# Mutating a minibinder against an Actinomycetes acyl-CoA thioesterase

The target is an acyl-CoA thioesterase from Actinomycetes.

Target sequence: MQRTEIPPAEFRHVYEFHLRFGDIDSQGHVNNVKFLGYLEDARLEMFHGDPVRKGEQPVRGMVISRHEIDYKAPLLPTVYPVRVETWVTEARAASFRLAYQVCDDDTVYATASSVLVAFDVEAGRLRRFTPEEREFIGRYLAPKE

Starting binder sequence: PRVRITQLARNAFLATLVFEQDGEDYYVYVYYRRIDGKLVVQAAVADNDNDEATAVFEGDSILAVDAVLNGREYRVRIPLQ

Co-folded model of the target and the binder:
């Protein structure tokens, strides 16, 4: 039995979506490049959509310094929803790492990670996360043993 | 230190510098741009609250970084391609 090291559900953000026909390539499955779009949509919901709906400030500018993605299974057309589950694996003063799982109840289609660095795009400056941003990021970081 | 360069835009770059000290990694990020054909540091930040870093280009392509990471001083000169 293969174990997946993912945190308990209370530390994972869940973004649920349905495939669009435009995502399916001529070979009958989701184009691998579209997976990065699903990850981006999940981040937008996690750091912008959800906070705004709660009356909180969105987490401000960040840049991605690195993505890694492993494609585990082909994602075929389906009427059922697909999820991106996202959590934090490391958090520092000016950067943090996200981990992702693109999945449904039966299958993991891809796993990924991203390194995000705090950056004020308008000012063109690197920065450290504010205490409020660190608290927000920490909601998705499971306690270490 | 280990160095990785990420191109953020046509003339904008992020250098990630990783310093190892006693089995632990310490990170410095340097944002730099190409302006009128020259490399210019725009910002540098150490990834821990009590750490410090500054950076500047010397000559055409040498990134000079001065840092205090967990109380230890570093002065490094990194040729960039």
């Amino acid at each position: 039995m293969q174990r997946t090291e993912i945190p308990p559900a209370e530390f994972r953000h869940v973004y649920e979506f349905h495939l669009r026909f435009g995502d399916i390539d001529s070979q009958g499955h989701v184009n691998n490049v579209k997976f990065l779009g699903y990850l981006e949509d999940a981040r937008l919901e996690m750091f912008h959509g959800d906070p705004v709906r709660k009356g909180e400030q969105p987490v401000r500018g960040m840049v991605i310094s690195r993505h890694e993605i492993d494609y585990k299974a082909p994602l075929l057309p389906t009427v059922y929803p697909v999820r991106v589950e996202t959590w934090v694996t490391e958090a520092r003063a000016a950067s943090f790492r996200l981990a992702y799982q693109v999945c449904d109840d039966d299958t993991v289609y891809a796993t990924a990670s991203s390194v995000l660095v705090a950056f004020d795009v308008e000012a063109g400056r690197l920065r450290r996360f504010t205490p409020e941003e660190r608290e927000f990021i920490g909601r998705y970081l499971a306690p270490k043993e | 230190p280990r160095v990785r360069i990420t191109q953020l835009a046509r003339n904008a770059f992020l250098a990630t510098l990783v310093f190892e000290q006693d089995g632990e990694d310490y990170y410095v990020y340097v944002y730099y741009r190409r302006i009128d054909g020259k490399l210019v540091v725009q910002a540098a930040v150490a990834d821990n609250d009590n750490d410090e870093a500054t950076a500047v280009f010397e000559g055409d392509s040498i990134l000079a970084v001065d840092a205090v990471l967990n109380g230890r001083e570093y002065r490094v000169r990194i040729p960039l391609q």

All structures and binding effects described here are computed, and none has been measured.

## Step 1: R4K

The binder's R4, on its first strand, lies near the like-charged target R66. Lysine in its place is predicted to weaken binding. K4 adds a hydrogen bond to the backbone of target S65 but is still positive, so any repulsion presumably remains. The contacts do not explain the loss, and the starting design stays the incumbent.

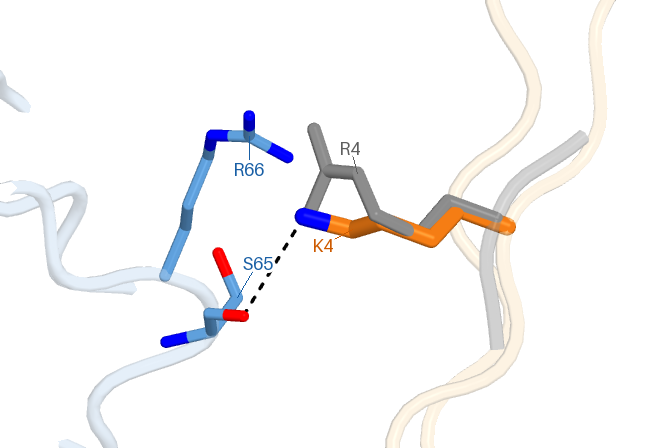
R4K beside target S65 and R66, with the old side chain gray, the new one orange and target residues blue. The close-ups each come from a single predicted structure, whose polar contacts are dashed; the discussion ignores those that don't recur across predictions.

## Step 2: Y31K and D51M

Binder Y31 rests against target F119, G124 and L126, while D51 makes a backbone hydrogen bond with target R128. Together these mutations are expected to hurt. M51 keeps that bond, but K31 no longer reaches G124, and other contacts rearrange. A charged chain may suit this hydrophobic patch less well than a ring, though either mutation could be responsible.

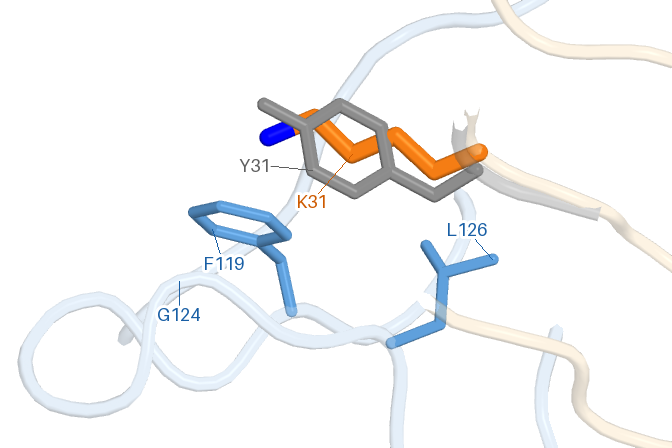
Y31K with target F119, G124 and L126.

## Step 3: T6Q

Binder T6 touches target S65 and hydrogen bonds to its backbone. Glutamine leaves predicted binding about the same. Q6 bonds to the backbone of target I64 instead, while binder R4 picks up S65. The exchange seems even, and T6 stays.

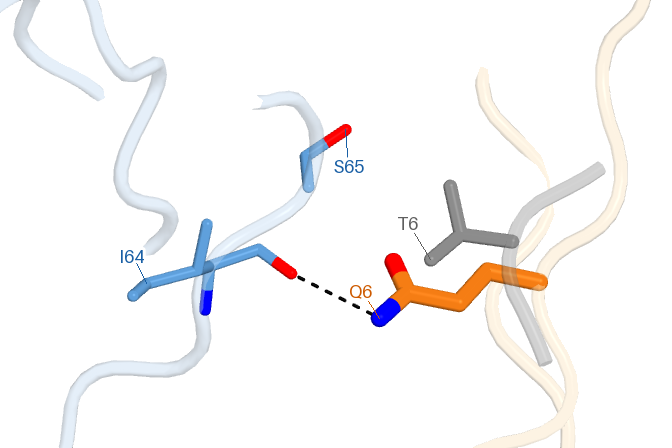
T6Q with target I64 and S65.

## Step 4: Y29W

On the third strand, binder Y29 lies against target S95 and V117 and hydrogen bonds to S95. Tryptophan makes no appreciable predicted difference. Its larger ring also reaches target V115 and L126 but gives up the hydrogen bond, so the two effects may cancel. The incumbent keeps Y29.

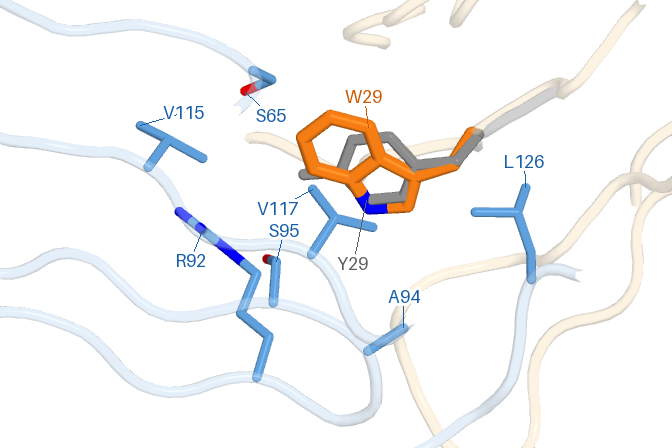
Y29W among target residues including S95, V115, V117 and L126.

## Step 5: D47E

The binder's loop residue D47 forms a salt bridge with target R92 and hydrogen bonds to the backbone of A93, A94 and S95, plus the S95 side chain. Glutamate brings a large predicted loss, and the complex can no longer be modelled reliably. Since the charge is unchanged, the extra methylene probably pushes the carboxylate out of a closely fitted network.

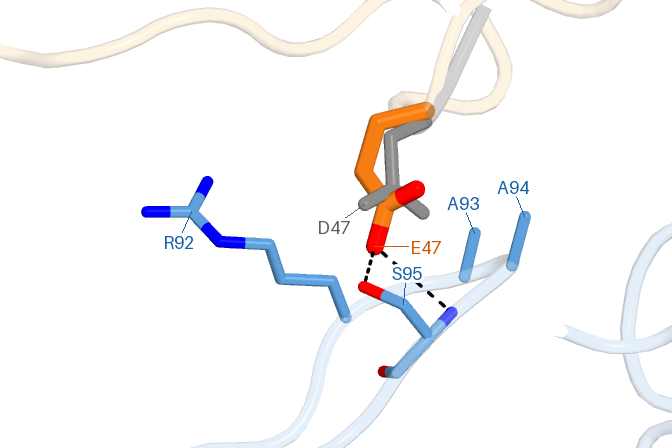
D47E with target R92, A93, A94 and S95.

## Step 6: A46L

Binder A46, ending the fourth strand, makes a backbone hydrogen bond with target R128. With leucine, the design is predicted to bind far more weakly. No trustworthy bound arrangement emerges, so crowding by the larger side chain is only a guess.

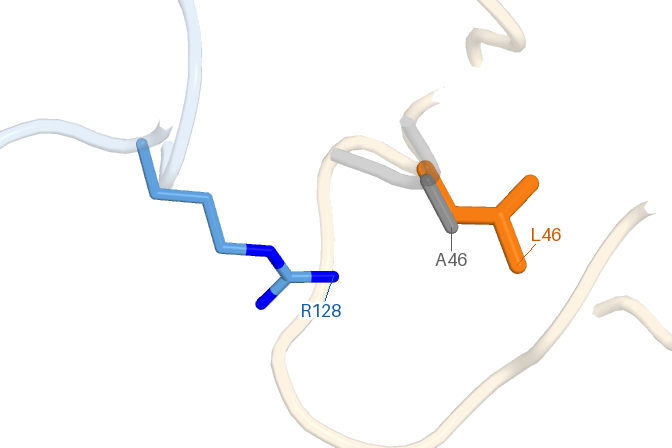
A46L with target R128.

## Step 7: A46L and N48F

This step pairs A46L with a mutation at binder N48, whose backbone also hydrogen bonds to target R128. The pair is computed to be strongly unfavorable. The binder's placement is again uncertain. A46L does this alone, so all that can be said of F48 is that it offers no rescue.

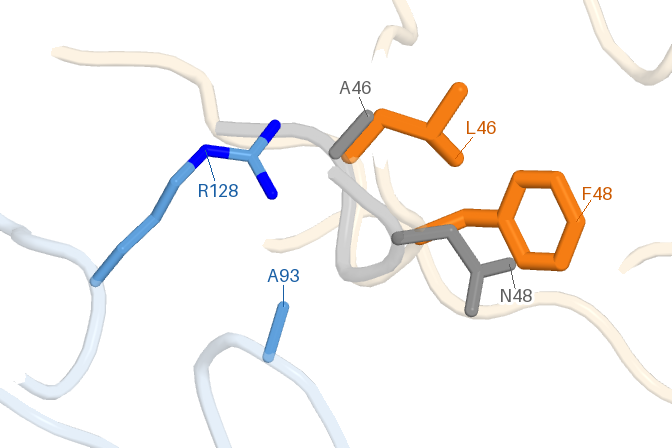
A46L and N48F with target A93 and R128.

## Step 8: V45T and D51E

Binder V45 nestles against target L126 and R128, and D51 has its backbone bond to R128. Mutating both is expected to hurt badly. T45 trades its packing for a hydrogen bond to R128, E51 only grazes that arginine, and binder D49 loses its bond to it. Lost nonpolar contact and a disturbed loop are both plausible causes.

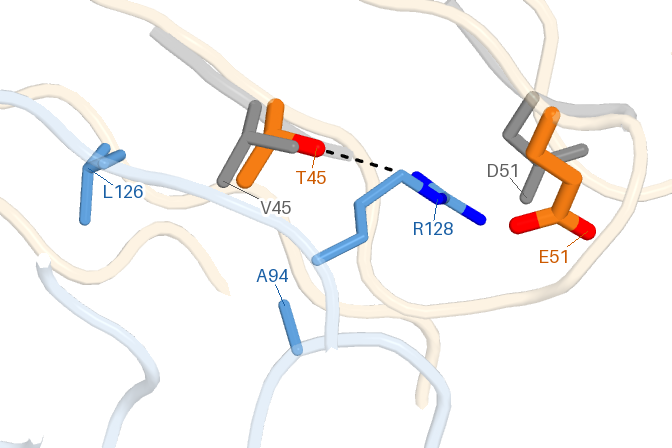
V45T and D51E with target A94, L126 and R128.

## Step 9: Y27I and D60P

Binder Y27 leans on target R92, while D60 sits in a loop without lasting target contact. The result is a predicted gain, and this design becomes the incumbent. I27 still meets R92, and the backbone of binder D25 now hydrogen bonds to it. Isoleucine favors strands and proline may stiffen the loop, but their contributions cannot be separated.

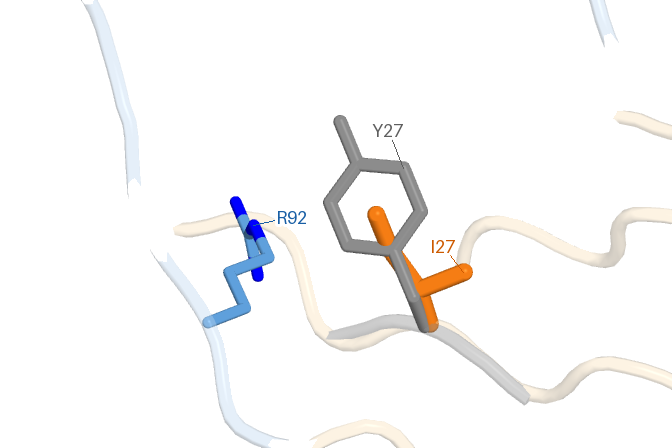
Y27I with target R92.

## Step 10: I27D

The binder's newly placed I27 lies against target R92. Aspartate here is predicted to weaken binding, so I27 stays. D27 does form a salt bridge with R92, but that apparently fails to repay the lost packing, the cost of shedding water and aspartate's poor fit to a strand.

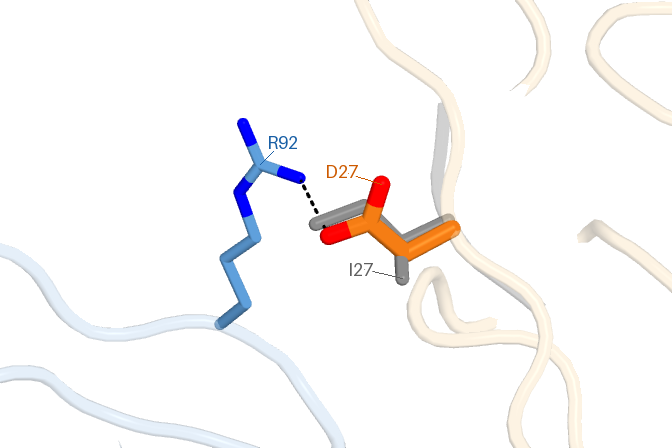
I27D with target R92.

## Step 11: V41A and Q42I

On the binder's fourth strand, V41 makes no consistent target contact and Q42 just brushes target R125. The double mutant is predicted to bind more tightly and takes over as incumbent. A41 stays clear of the target, and I42 only skims G124 and R125. Elsewhere, binder R4 and L14 settle against target R66 and S65, respectively. The benefit may be indirect, and neither mutation can be credited alone.

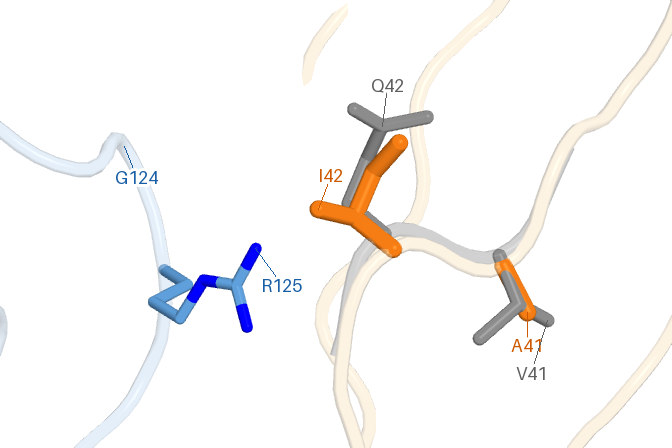
V41A and Q42I with target G124 and R125.

## Step 12: L8Y and D51H

Binder L8 touches target V63, and D51 bonds through its backbone to target R128. A large predicted loss follows. Y8 keeps V63 and adds packing and a hydrogen bond with target I64, H51 retains its backbone bond, and binder L14 leaves S65. These contacts do not account for so large a drop.

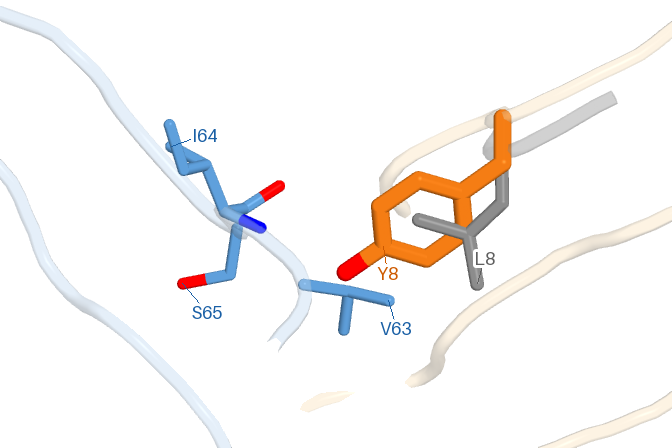
L8Y with target V63, I64 and S65.

## Step 13: I27V and A46Q

Binder I27 contacts target R92, and the A46 backbone bonds to target R128. This combination is predicted to weaken binding sharply. The shorter V27 hardly reaches R92. Q46 keeps its backbone bond, but neighboring D47 loses a hydrogen bond to target A93, suggesting that extra bulk at position 46 shifts the loop.

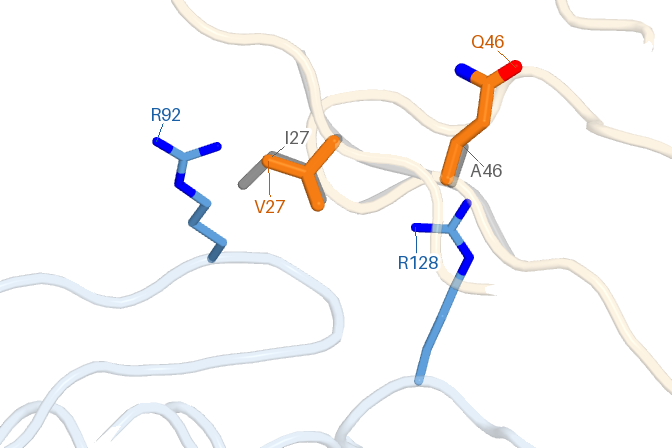
I27V and A46Q with target R92 and R128.

## Step 14: A43S

Binder A43, on the fourth strand, sits against target L126. Serine is expected to help, and it joins the incumbent. S43 hydrogen bonds to the L126 backbone and touches target R125, while the backbone of binder I42 gains a bond to R125. A small hydroxyl seems able to satisfy the target's strand without pushing it away.

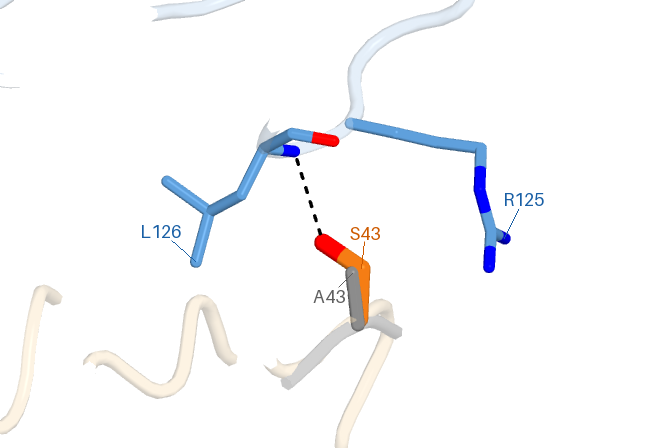
A43S with target R125 and L126.

## Step 15: S43Q and D51E

Binder S43 touches target R125 and bonds to the L126 backbone, while D51 bonds to target R128. Lengthening both side chains is computed to be unfavorable. Both hydrogen bonds survive, yet binder I42, V45 and L14 lose contacts with target R125, A94 and S65, respectively. Glutamine may wedge the strands apart, although D51E could also contribute.

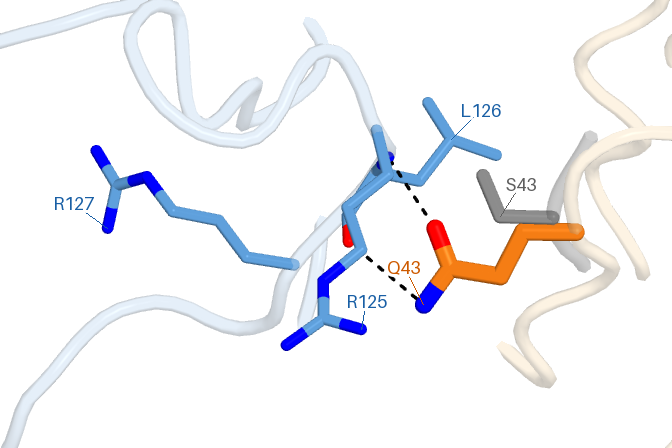
S43Q with target R125, L126 and R127.

## Step 16: I27D and A46Q

Binder I27, against target R92, and A46, bonded to target R128, are mutated together again. The design is predicted to bind more weakly than the incumbent. D27 scarcely contacts R92, and Q46 keeps its backbone bond. As in step 13, binder D47 loses a bond to target A93, which points to the shared A46Q, though I27D is also a predicted loss alone.

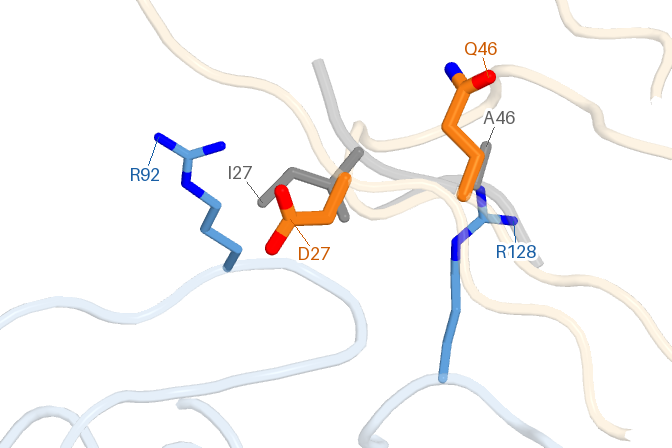
I27D and A46Q with target R92 and R128.

## The resulting design

The best design is the incumbent from step 14, carrying Y27I, V41A, Q42I, A43S and D60P. It is predicted to bind far more tightly than the start, with a confidently modelled interface.

Final binder sequence: PRVRITQLARNAFLATLVFEQDGEDYIVYVYYRRIDGKLVAISAVADNDNDEATAVFEGPSILAVDAVLNGREYRVRIPLQ

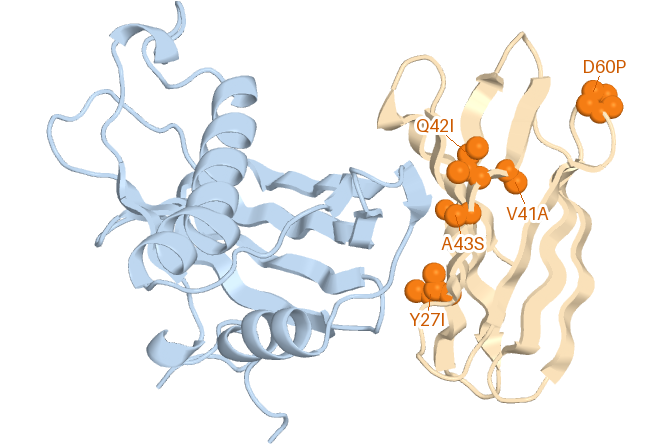
The final complex, with the target pale blue, the binder pale orange and the side chains that differ from the start as orange spheres.

## What this target wants from a binder

The predictions favor a close fit between the binder's fourth strand and following loop and two target segments, R92 to S95 and R125 to R128. Binder position 47 needs aspartate, apparently for its reach, and position 46 does best as a small alanine. Serine at 43 supplies a compact hydrogen-bonding group. The backbones of binder 46, 48, 49 and 51 hold target R128, and D49 pairs with target R134. Every design that replaces D51 is a predicted loss, though each carries another mutation.

Around this core, the favored design places nonpolar side chains at binder 27, against target R92, and at 45, against target L126. Aromatic rings at 29 and 31 cover target V117 and F119, with tyrosine or tryptophan acceptable at 29. At the edge, position 6 accepts threonine or glutamine, and arginine beats lysine at 4. A41, I42 and P60 are worth keeping, although each is tested only in a pair.

The predictions argue against lengthening D47, enlarging A46 or putting aspartate at 27. On this arginine-rich surface, a new salt bridge or hydrogen bond does not by itself mean tighter predicted binding, and it seems most useful when the surrounding fit is preserved.